Substitutions in a nanobody against a Nitrospina DNA repair methyltransferase

A proline in a surface loop was the most distinctive residue of this site on the target, the methylated-DNA--protein-cysteine methyltransferase of Nitrospina. Nearby helices added a mixture of hydrophobic and charged side chains.

Target sequence: MASVGYLVRKGHSTMQPIRKHQRIETDSLFYASMDSPIGILGIASTHKGVCNIRTAQKSERQFVGYLEDVYIARPVADSRRLKPVLDQLEGYFKGEVTEFDCDLDISCGTPFQRKVWRQLMTIPFGETRSYGWLAEKLDNPNASRAVGNANGKNPVPVIIPCHRVIHADGGMGGYTGGLHIKEFLLDLETHTHAAV

Starting nanobody (VHH) sequence: QVQLVETGGGLVQPGGSLRLSCTASGFTFSSSFMTWYRQAPGKQRELVAVINSSGSLKNYTDSVRGRFTISRDNTKNMVYLQMNSLKPEDTAVYYCNVWPSDSWGQGTQVTVSS

Structure prediction before any mutation:
């Protein structure tokens, strides 16, 4: 998990950010962006693999600003390095790719967070699971709140399918970036075989 | 080669409506996602709306959600953008495109001004 908070002072709608938490240390940080049906996606990787995706960015500049706030390493544009994952993301949104084949660098997460994120990757395309199911898979059936928190701090959404976890009653829960994105991703996965 | 012709722009007062149309050729329209983008003076082009090949899946940028509706007619190779409750900040040149895209048409100017 990586998070950079802004302390918003009264009257500072155009304010300078005040960094609250320690930034993530990596050896390197490469990035690219792409247009998608859910807006501009920002994708970042280290030498070890994809470490961050941001959905619904207004611009590549916005994504780079976020990376500079969160990571110590200076982000370097490298679409060639990221092309294999960019191609898979394009295929996913077209309904052609249902599993991602790429290395991930989730070393930013706590051991618990990484365990949650790895378990998420076992949920098949087009299926959903409850927060309770996820807690049970982690041998902690009473930890649905902690699991939900870790799910929401997923650094690599879309590829790590946090959108596939919903409430047992069918309620959507939350989604970083907005519930409309979660709804879109679930609808995409449901309608893939119906697309002509 | 992809060809895109946008029409339907014009001058409207705030709160008014416009319907944009797009004629598309040079690709398999019925199997493609179609998009509307807009670009205001001095700003980057931004996604406004997207629709999948069957029309069953749509998405919108936050600033137009609930006000704009994208639709398509695969028998006519047409994409539409119904724009209601228009605001001055909707003033821009509007472009349609296939997703993913490499080239752009001329677009159609929408101006919302009292």
């Amino acid at each position: 998990m990586a998070s950079v908070g802004y302390l918003v002072r009264k009257g500072h709608s155009t304010m300078q950010p005040i960094r609250k938490h320690q930034r993530i240390e990596t050896d390197s940080l490469f990035y690219a962006s792409m247009d998608s049906p859910i807006g501009i996606l920002g994708i970042a990787s280290t030498h070890k693999g994809v470490c961050n995706i941001r959905t619904a960015q207004k611009s590549e500049r916005q994504f780079v600003g976020y990376l500079e706030d969160v990571y110590i390493a200076r982000p370097v544009a490298d679409s060639r390095r990221l092309k294999p994952v960019l191609d898979q993301l394009e295929g996913y949104f077209k309904g052609e790719v249902t599993e991602f084949d790429c290395d991930l660098d989730i070393s930013c997460g706590t051991p618990f967070q990484r365990k949650v994120w790895r378990q998420l990757m076992t949920i098949p395309f087009g299926e959903t699971r409850s927060y309770g199911w996820l807690a049970e898979k982690l041998d902690n059936p009473n930890a649905s709140r902690a699991v939900g928190n870790a799910n929401g701090k997923n650094p690599v959404p879309v590829i790590i399918p946090c959108h596939r976890v919903i409430h047992a009653d069918g309620g959507m829960g939350g989604y970083t970036g907005g519930l409309h994105i979660k709804e879109f991703l679930l609808d995409l996965e449901t309608h893939t075989h119906a697309a002509v | 080669q992809v060809q895109l012709v946008e029409t339907g722009g014009g001058l409207v007062q705030p709160g008014g409506s416009l319907r944009l149309s797009c004629t598309a050729s040079g690709f398999t329209f019925s199997s493609s996602f179609m998009t509307w983008y807009r670009q205001a003076p001095g700003k980057q082009r931004e996604l406004v709306a997207v629709i999948n090949s069957s029309g069953s899946l749509k998405n919108y940028t936050d600033s137009v959600r609930g006000r704009f509706t994208i639709s398509r007619d695969n028998t006519k190779n047409m994409v539409y953008l119904q724009m209601n409750s228009l605001k001055p900040e909707d003033t821009a040149v509007y472009y349609c495109n296939v997703w993913p895209s490499d080239s752009w048409g001329q677009g159609t100017q929408v101006t919302v001004s009292s």

Numbering is sequential along each chain and follows no antibody scheme. All structures and binding changes described here were predicted by computation, and none was observed in an experiment.

In the starting design, the target's Pro37 was surrounded by the binder's Phe33 (CDR1), Val50 and Asn59 (CDR2), and Trp99 (CDR3). The binder's Trp99 and Pro100 met the target helix bearing Glu90, Phe93 and Lys94, while its Leu57, Asn59 and framework Arg65 met the helical stretch from His180 to His191.

1. S54D changed a CDR2 serine that had no stable contact with the target. Compared with the starting design, the mutant showed a gain in predicted affinity, and it became the best design so far. Asp54 made no lasting contact either, but the binder's Ser56 gained a hydrogen bond to target His191. The aspartate may have helped position the loop, or its negative charge may have suited the nearby histidine.

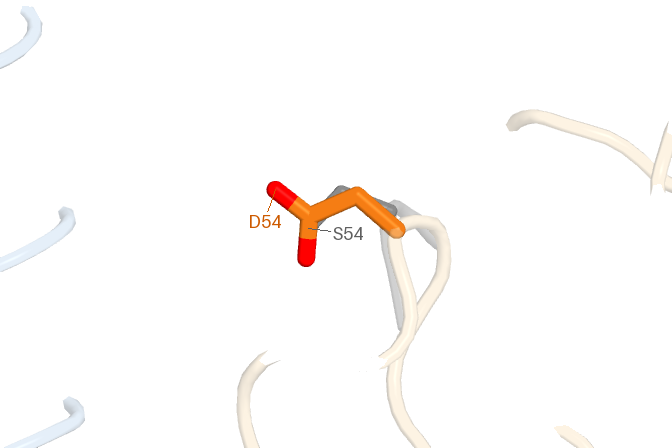
S54D, with the old side chain in gray and the new in orange; target residues, blue in close-ups, were too distant to draw. The close-ups each come from a single predicted structure, whose polar contacts are dashed; the text follows the consensus of the predictions, so the two can differ.

2. N59W replaced the CDR2 asparagine that hydrogen-bonded to the backbone of target Pro37 and rested against Phe184. The mutant lost much of its predicted affinity and was set aside. It could not be placed on the target with confidence, so its contacts were unknown. The bulky indole probably did not fit where a small amide had reached the backbone.

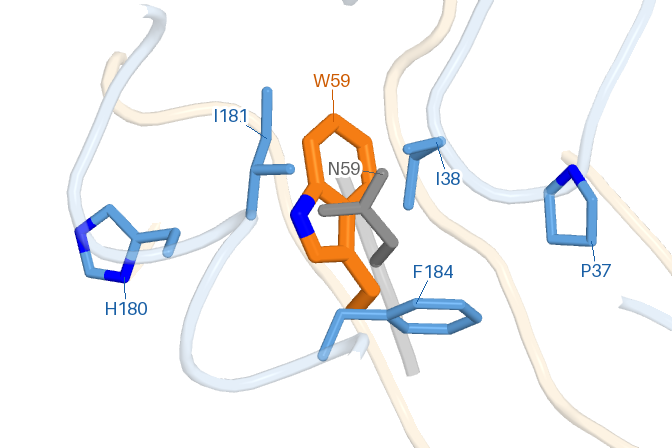
N59W beside target Pro37, Ile38, His180, Ile181 and Phe184.

3. V50I added a carbon to the CDR2 valine that lay against target Pro37. The model indicated a weaker interface than in the best design so far, and Val50 stayed. Ile50 still touched Pro37, and the binder's Tyr37 gained a hydrogen bond to target Asp35, but the bond from binder Ser56 to target His191 disappeared. The extra bulk may have nudged the binder out of position.

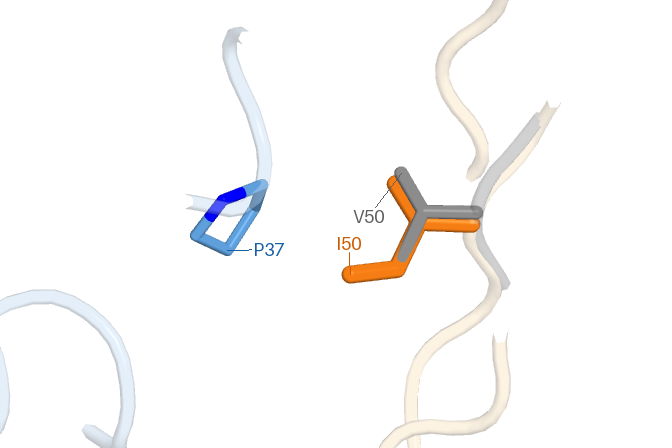
V50I next to target Pro37.

4. N59D put a carboxylate in place of the binder amide that met the target's Pro37 backbone and Phe184. Set against the best design so far, its computed affinity came out far behind, and it was discarded. No reliable binding arrangement emerged. Proline has no backbone NH, so Asn59 presumably donated a hydrogen bond to its carbonyl oxygen, which a charged aspartate of nearly the same shape could not do.

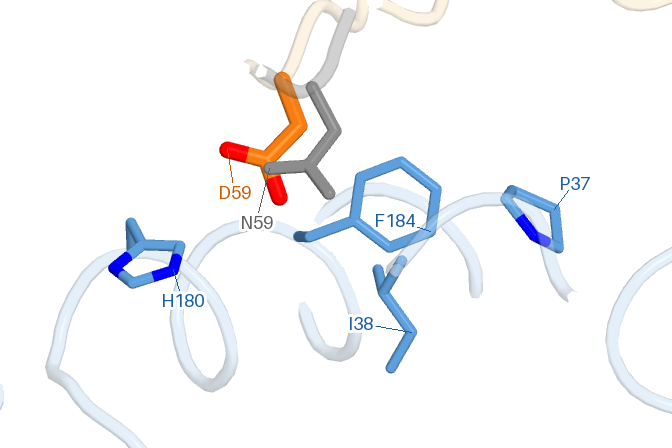
N59D with target Pro37, Ile38, His180 and Phe184.

5. P100V changed the CDR3 proline that leaned on target Glu90 and Lys94. The substitution was expected to weaken binding greatly, so Pro100 was retained. The mutant's position on the target was uncertain. Because proline restricts the backbone, it may have held CDR3 in a shape that presented the neighboring Trp99 to the target.

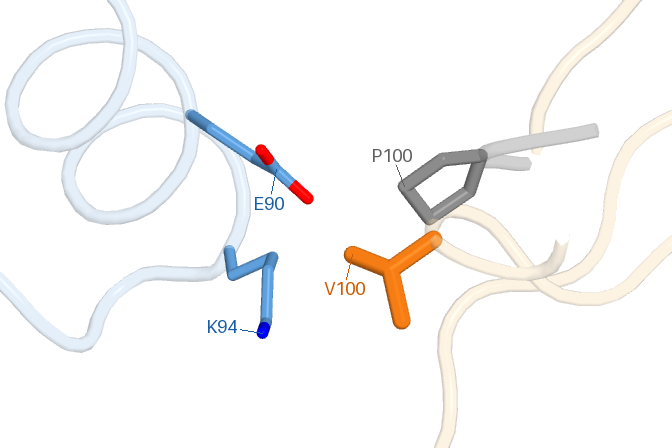
P100V near target Glu90 and Lys94.

6. L57K put a positive charge in place of the CDR2 leucine that covered target Phe184, Asp187 and Leu188. Relative to the best design so far, the mutant showed a large loss of predicted affinity and was dropped. The model found no convincing complex. Any attraction to Asp187 apparently failed to offset the cost of bringing a charge onto a largely hydrophobic patch.

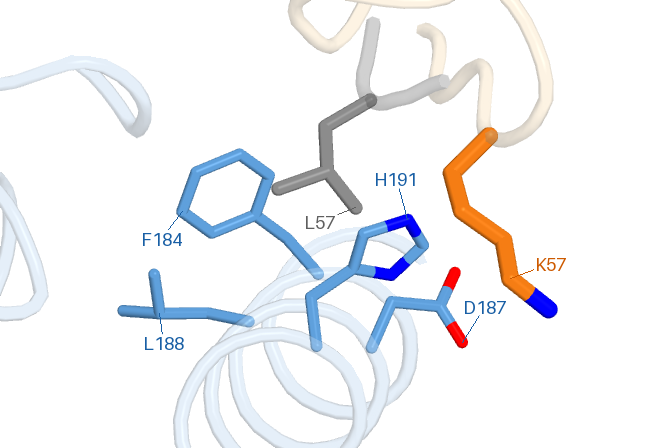
L57K facing target Phe184, Asp187, Leu188 and His191.

7. L57K and N59S together changed the binder's leucine on the target's Phe184 helix and its asparagine bonded to the Pro37 backbone. The double mutant lost a great deal of predicted affinity, and neither substitution was kept. It had no dependable placement on the target. L57K had been very damaging alone, so the result showed only that Ser59 did not rescue it.

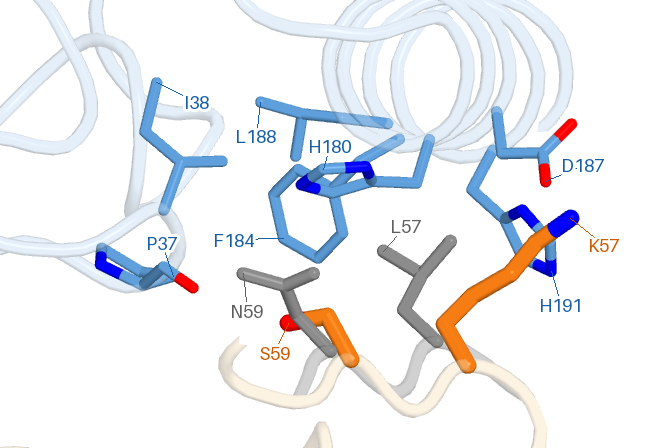
L57K and N59S laid onto the earlier design's pose, with target residues including Pro37, Phe184, Asp187 and Leu188.

8. S32N in CDR1 and S53P in CDR2 replaced serines that made no persistent contact with the target. According to the model, the pair strengthened the interface, and this mutant became the best design so far. Neither new residue held a contact, but binder Phe33 now reached target Phe93, and binder Trp99 packed against target Asp35. Better-positioned loops were a plausible cause, although the two substitutions were not tested separately.

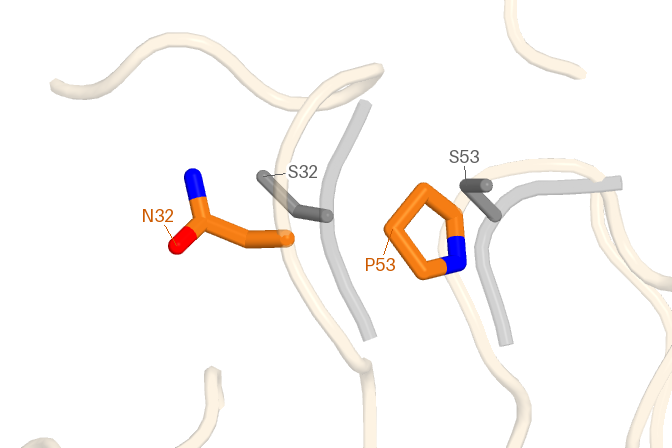
S32N and S53P, with no target residue near enough to draw.

9. W99Y shrank the CDR3 tryptophan that hydrogen-bonded to the target's Asp35 backbone and touched Asp35, Ser36, Pro37, Glu90, Phe93 and Lys94. Its predicted affinity came out far behind that of the best design so far, and Trp99 stayed. Tyr99 kept only Ser36, Pro37 and Lys94. Binder Phe33 also left target Phe93, although binder Leu57 regained target Phe184. The smaller ring seemed unable to span loop and helix as fully while reaching the backbone.

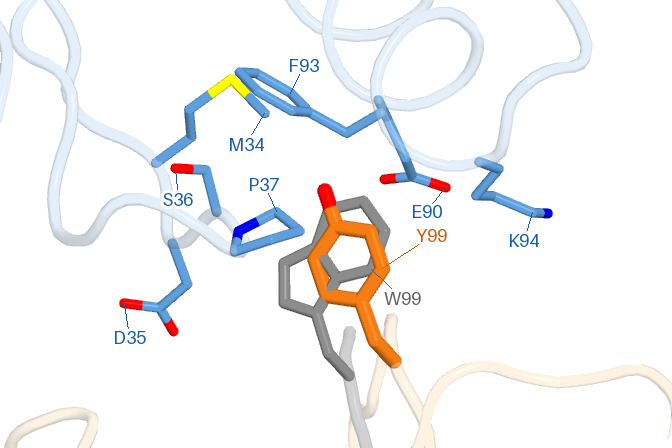
W99Y among the target's Met34 to Pro37, Glu90, Phe93 and Lys94.

10. L57T shortened the binder leucine, which in the best design so far touched target Asp187 and Leu188. The substitution was expected to weaken binding and was not adopted. Thr57 met Phe184 and Asp187 but missed Leu188. Elsewhere, binder Phe33 traded target Phe93 for Phe184, binder Pro100 gained target Lys94, and binder Trp99 stopped packing against target Asp35. Threonine was probably too short and polar to cover the patch.

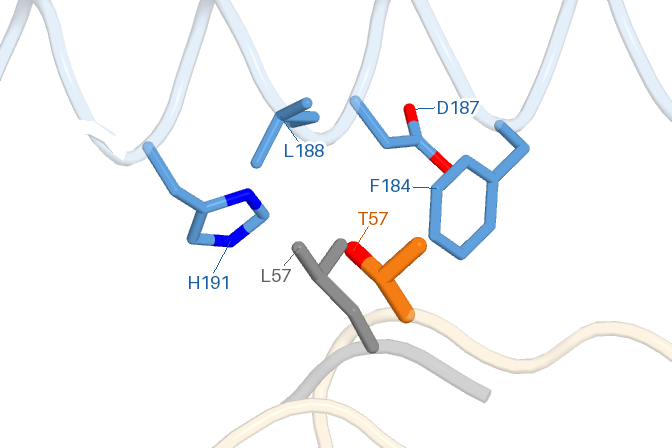
L57T alongside target Phe184, Asp187, Leu188 and His191.

11. D54K reversed the charge of the CDR2 aspartate, which only grazed target His191. Compared with the best design so far, the mutant showed a steep fall in computed affinity, so Asp54 remained. Lys54 formed no stable contact, while binder Leu57 picked up target Phe184 and binder Phe33 lost target Phe93. These shifts did not readily explain so large a loss. Together with S54D, the result suggested a local preference for negative charge.

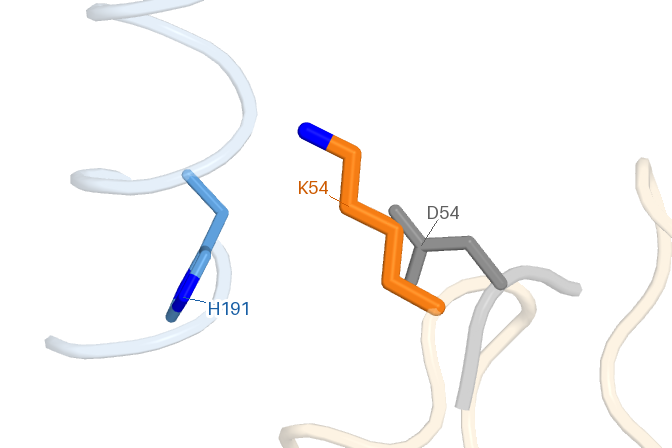
D54K near target His191.

12. L57F placed an aromatic ring where the binder leucine met target Asp187 and Leu188. The mutant lost predicted affinity by a wide margin and was set aside. Phe57 lay on Glu183, Phe184 and Asp187, and binder Asn52 gained a hydrogen bond to Asp187. However, binder Asn59 moved to target His180, giving up Phe184 and its bond to Pro37, and binder Phe33 swapped target Phe93 for Phe184. The larger ring likely displaced its neighbors from more valuable contacts.

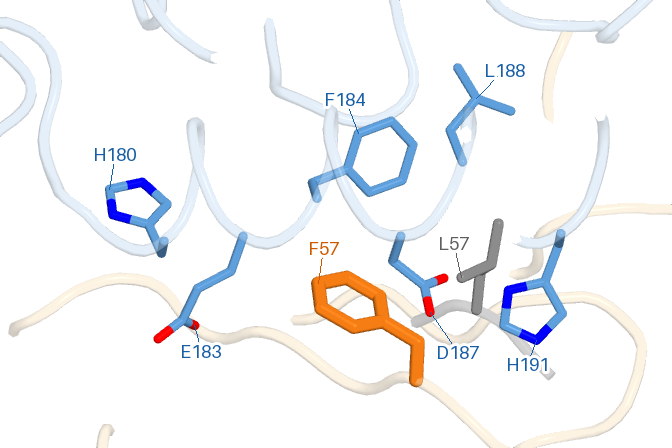
L57F with target His180, Glu183, Phe184, Asp187, Leu188 and His191.

13. N59I put a hydrophobic side chain in place of the binder asparagine that bonded to target Pro37 and touched Phe184. The model reported a much weaker interface, and Asn59 was kept. Ile59 packed against His180 and Phe184 without the backbone bond. Binder Val50 lost target Pro37, binder Ser56 lost its bond to target His191, and binder Phe33 shifted from target Phe93 to Phe184. A new hydrogen bond from binder Asn52 to target Asp187 apparently could not replace the missing anchor.

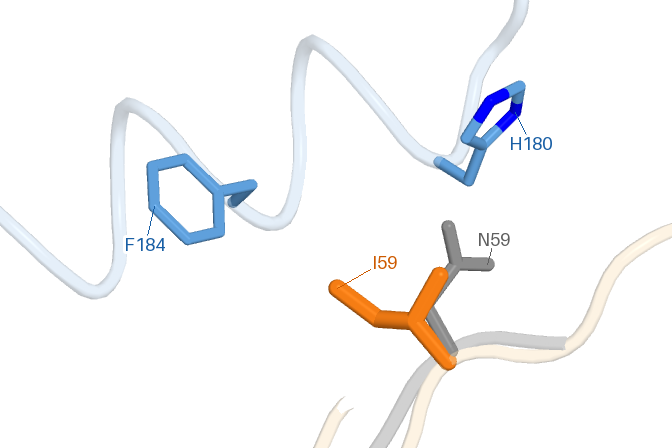
N59I, with the old binder laid onto the new pose, beside target His180 and Phe184.

14. V50G removed the CDR2 side chain that sat against target Pro37. Set against the best design so far, its modelled affinity came out far behind, and it was discarded. Gly50 had no lasting contact, binder Phe33 left target Phe93, and both Phe33 and Leu57 settled on target Phe184. Glycine probably left a gap beside Pro37. With isoleucine also disfavored, the space appeared to be valine-sized.

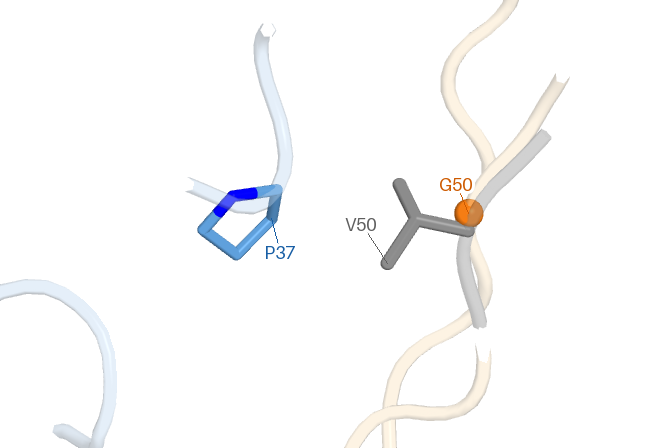
V50G next to target Pro37.

15. F33Y added a hydroxyl to the CDR1 ring that touched target Pro37 and Phe93. The substitution was expected to improve binding, and the mutant became the best design so far. Tyr33 preserved that packing and added a hydrogen bond to the Phe93 backbone. Binder Leu57 regained target Phe184, while binder Ser56 lost its bond to target His191. The hydroxyl likely secured a ring that had drifted from Phe93 in several other mutants.

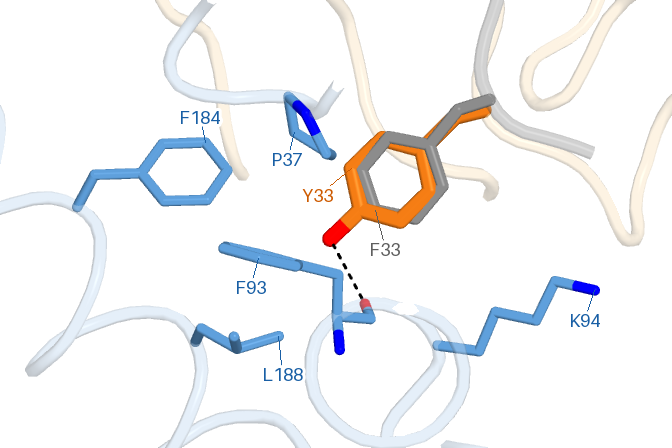
F33Y among target Pro37, Phe93, Lys94, Phe184 and Leu188.

16. L57I and W99F changed the binder leucine on target Phe184, Asp187 and Leu188 and the tryptophan that bridged the target's Pro37 loop and Phe93 helix. In comparison with the best design so far, the mutant showed a large drop in predicted affinity and was not kept. Ile57 missed Leu188, and Phe99 lost Glu90 and all contact with Asp35. Binder Tyr33 moved to target Phe184, losing its packing and hydrogen bond with Phe93. Removal of the indole plausibly contributed, as in W99Y, but the share of each substitution was unknown.

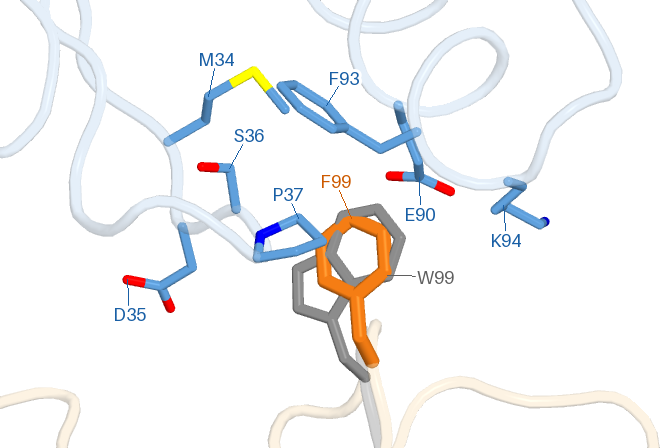
W99F with the target's Met34 to Pro37, Glu90, Phe93 and Lys94.

The best design overall was mutant 15, which carried S32N, F33Y, S53P and S54D. It was predicted to bind far better than the starting design, and its interface was modelled with confidence.

Final sequence: QVQLVETGGGLVQPGGSLRLSCTASGFTFSSNYMTWYRQAPGKQRELVAVINPDGSLKNYTDSVRGRFTISRDNTKNMVYLQMNSLKPEDTAVYYCNVWPSDSWGQGTQVTVSS

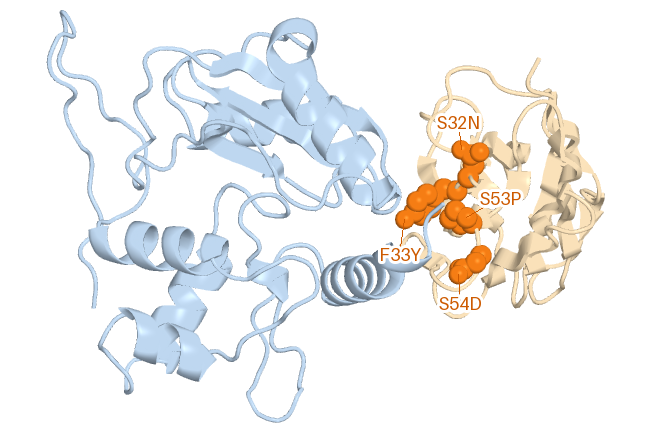
The whole final complex, with the target in pale blue, the binder in pale orange and the side chains that differ from the start as orange spheres.

The predictions favored a binder that enclosed target Pro37 and hydrogen-bonded to the backbone around it. On the binder, this meant tryptophan at 99 to span loop and helix and bond to Asp35, asparagine at 59 to bond to Pro37, and tyrosine at 33 to pack on and bond to Phe93. Hydrophobic side chains of closely matched size completed the fit: valine at 50 against Pro37, and leucine at 57 across Phe184, Asp187 and Leu188. Binder Arg65 bonded to target His180 but was never varied.

Around this core, the predictions favored the binder's Pro100, Asp54 and the pairing of Asn32 with Pro53, probably through loop shape or charge. They argued against lysine at 54 or 57, smaller or bulkier residues at 50 and 57, smaller rings at 99, and acidic or hydrophobic replacements at 59. New contacts elsewhere did not make up for a lost hydrogen bond to the target's backbone.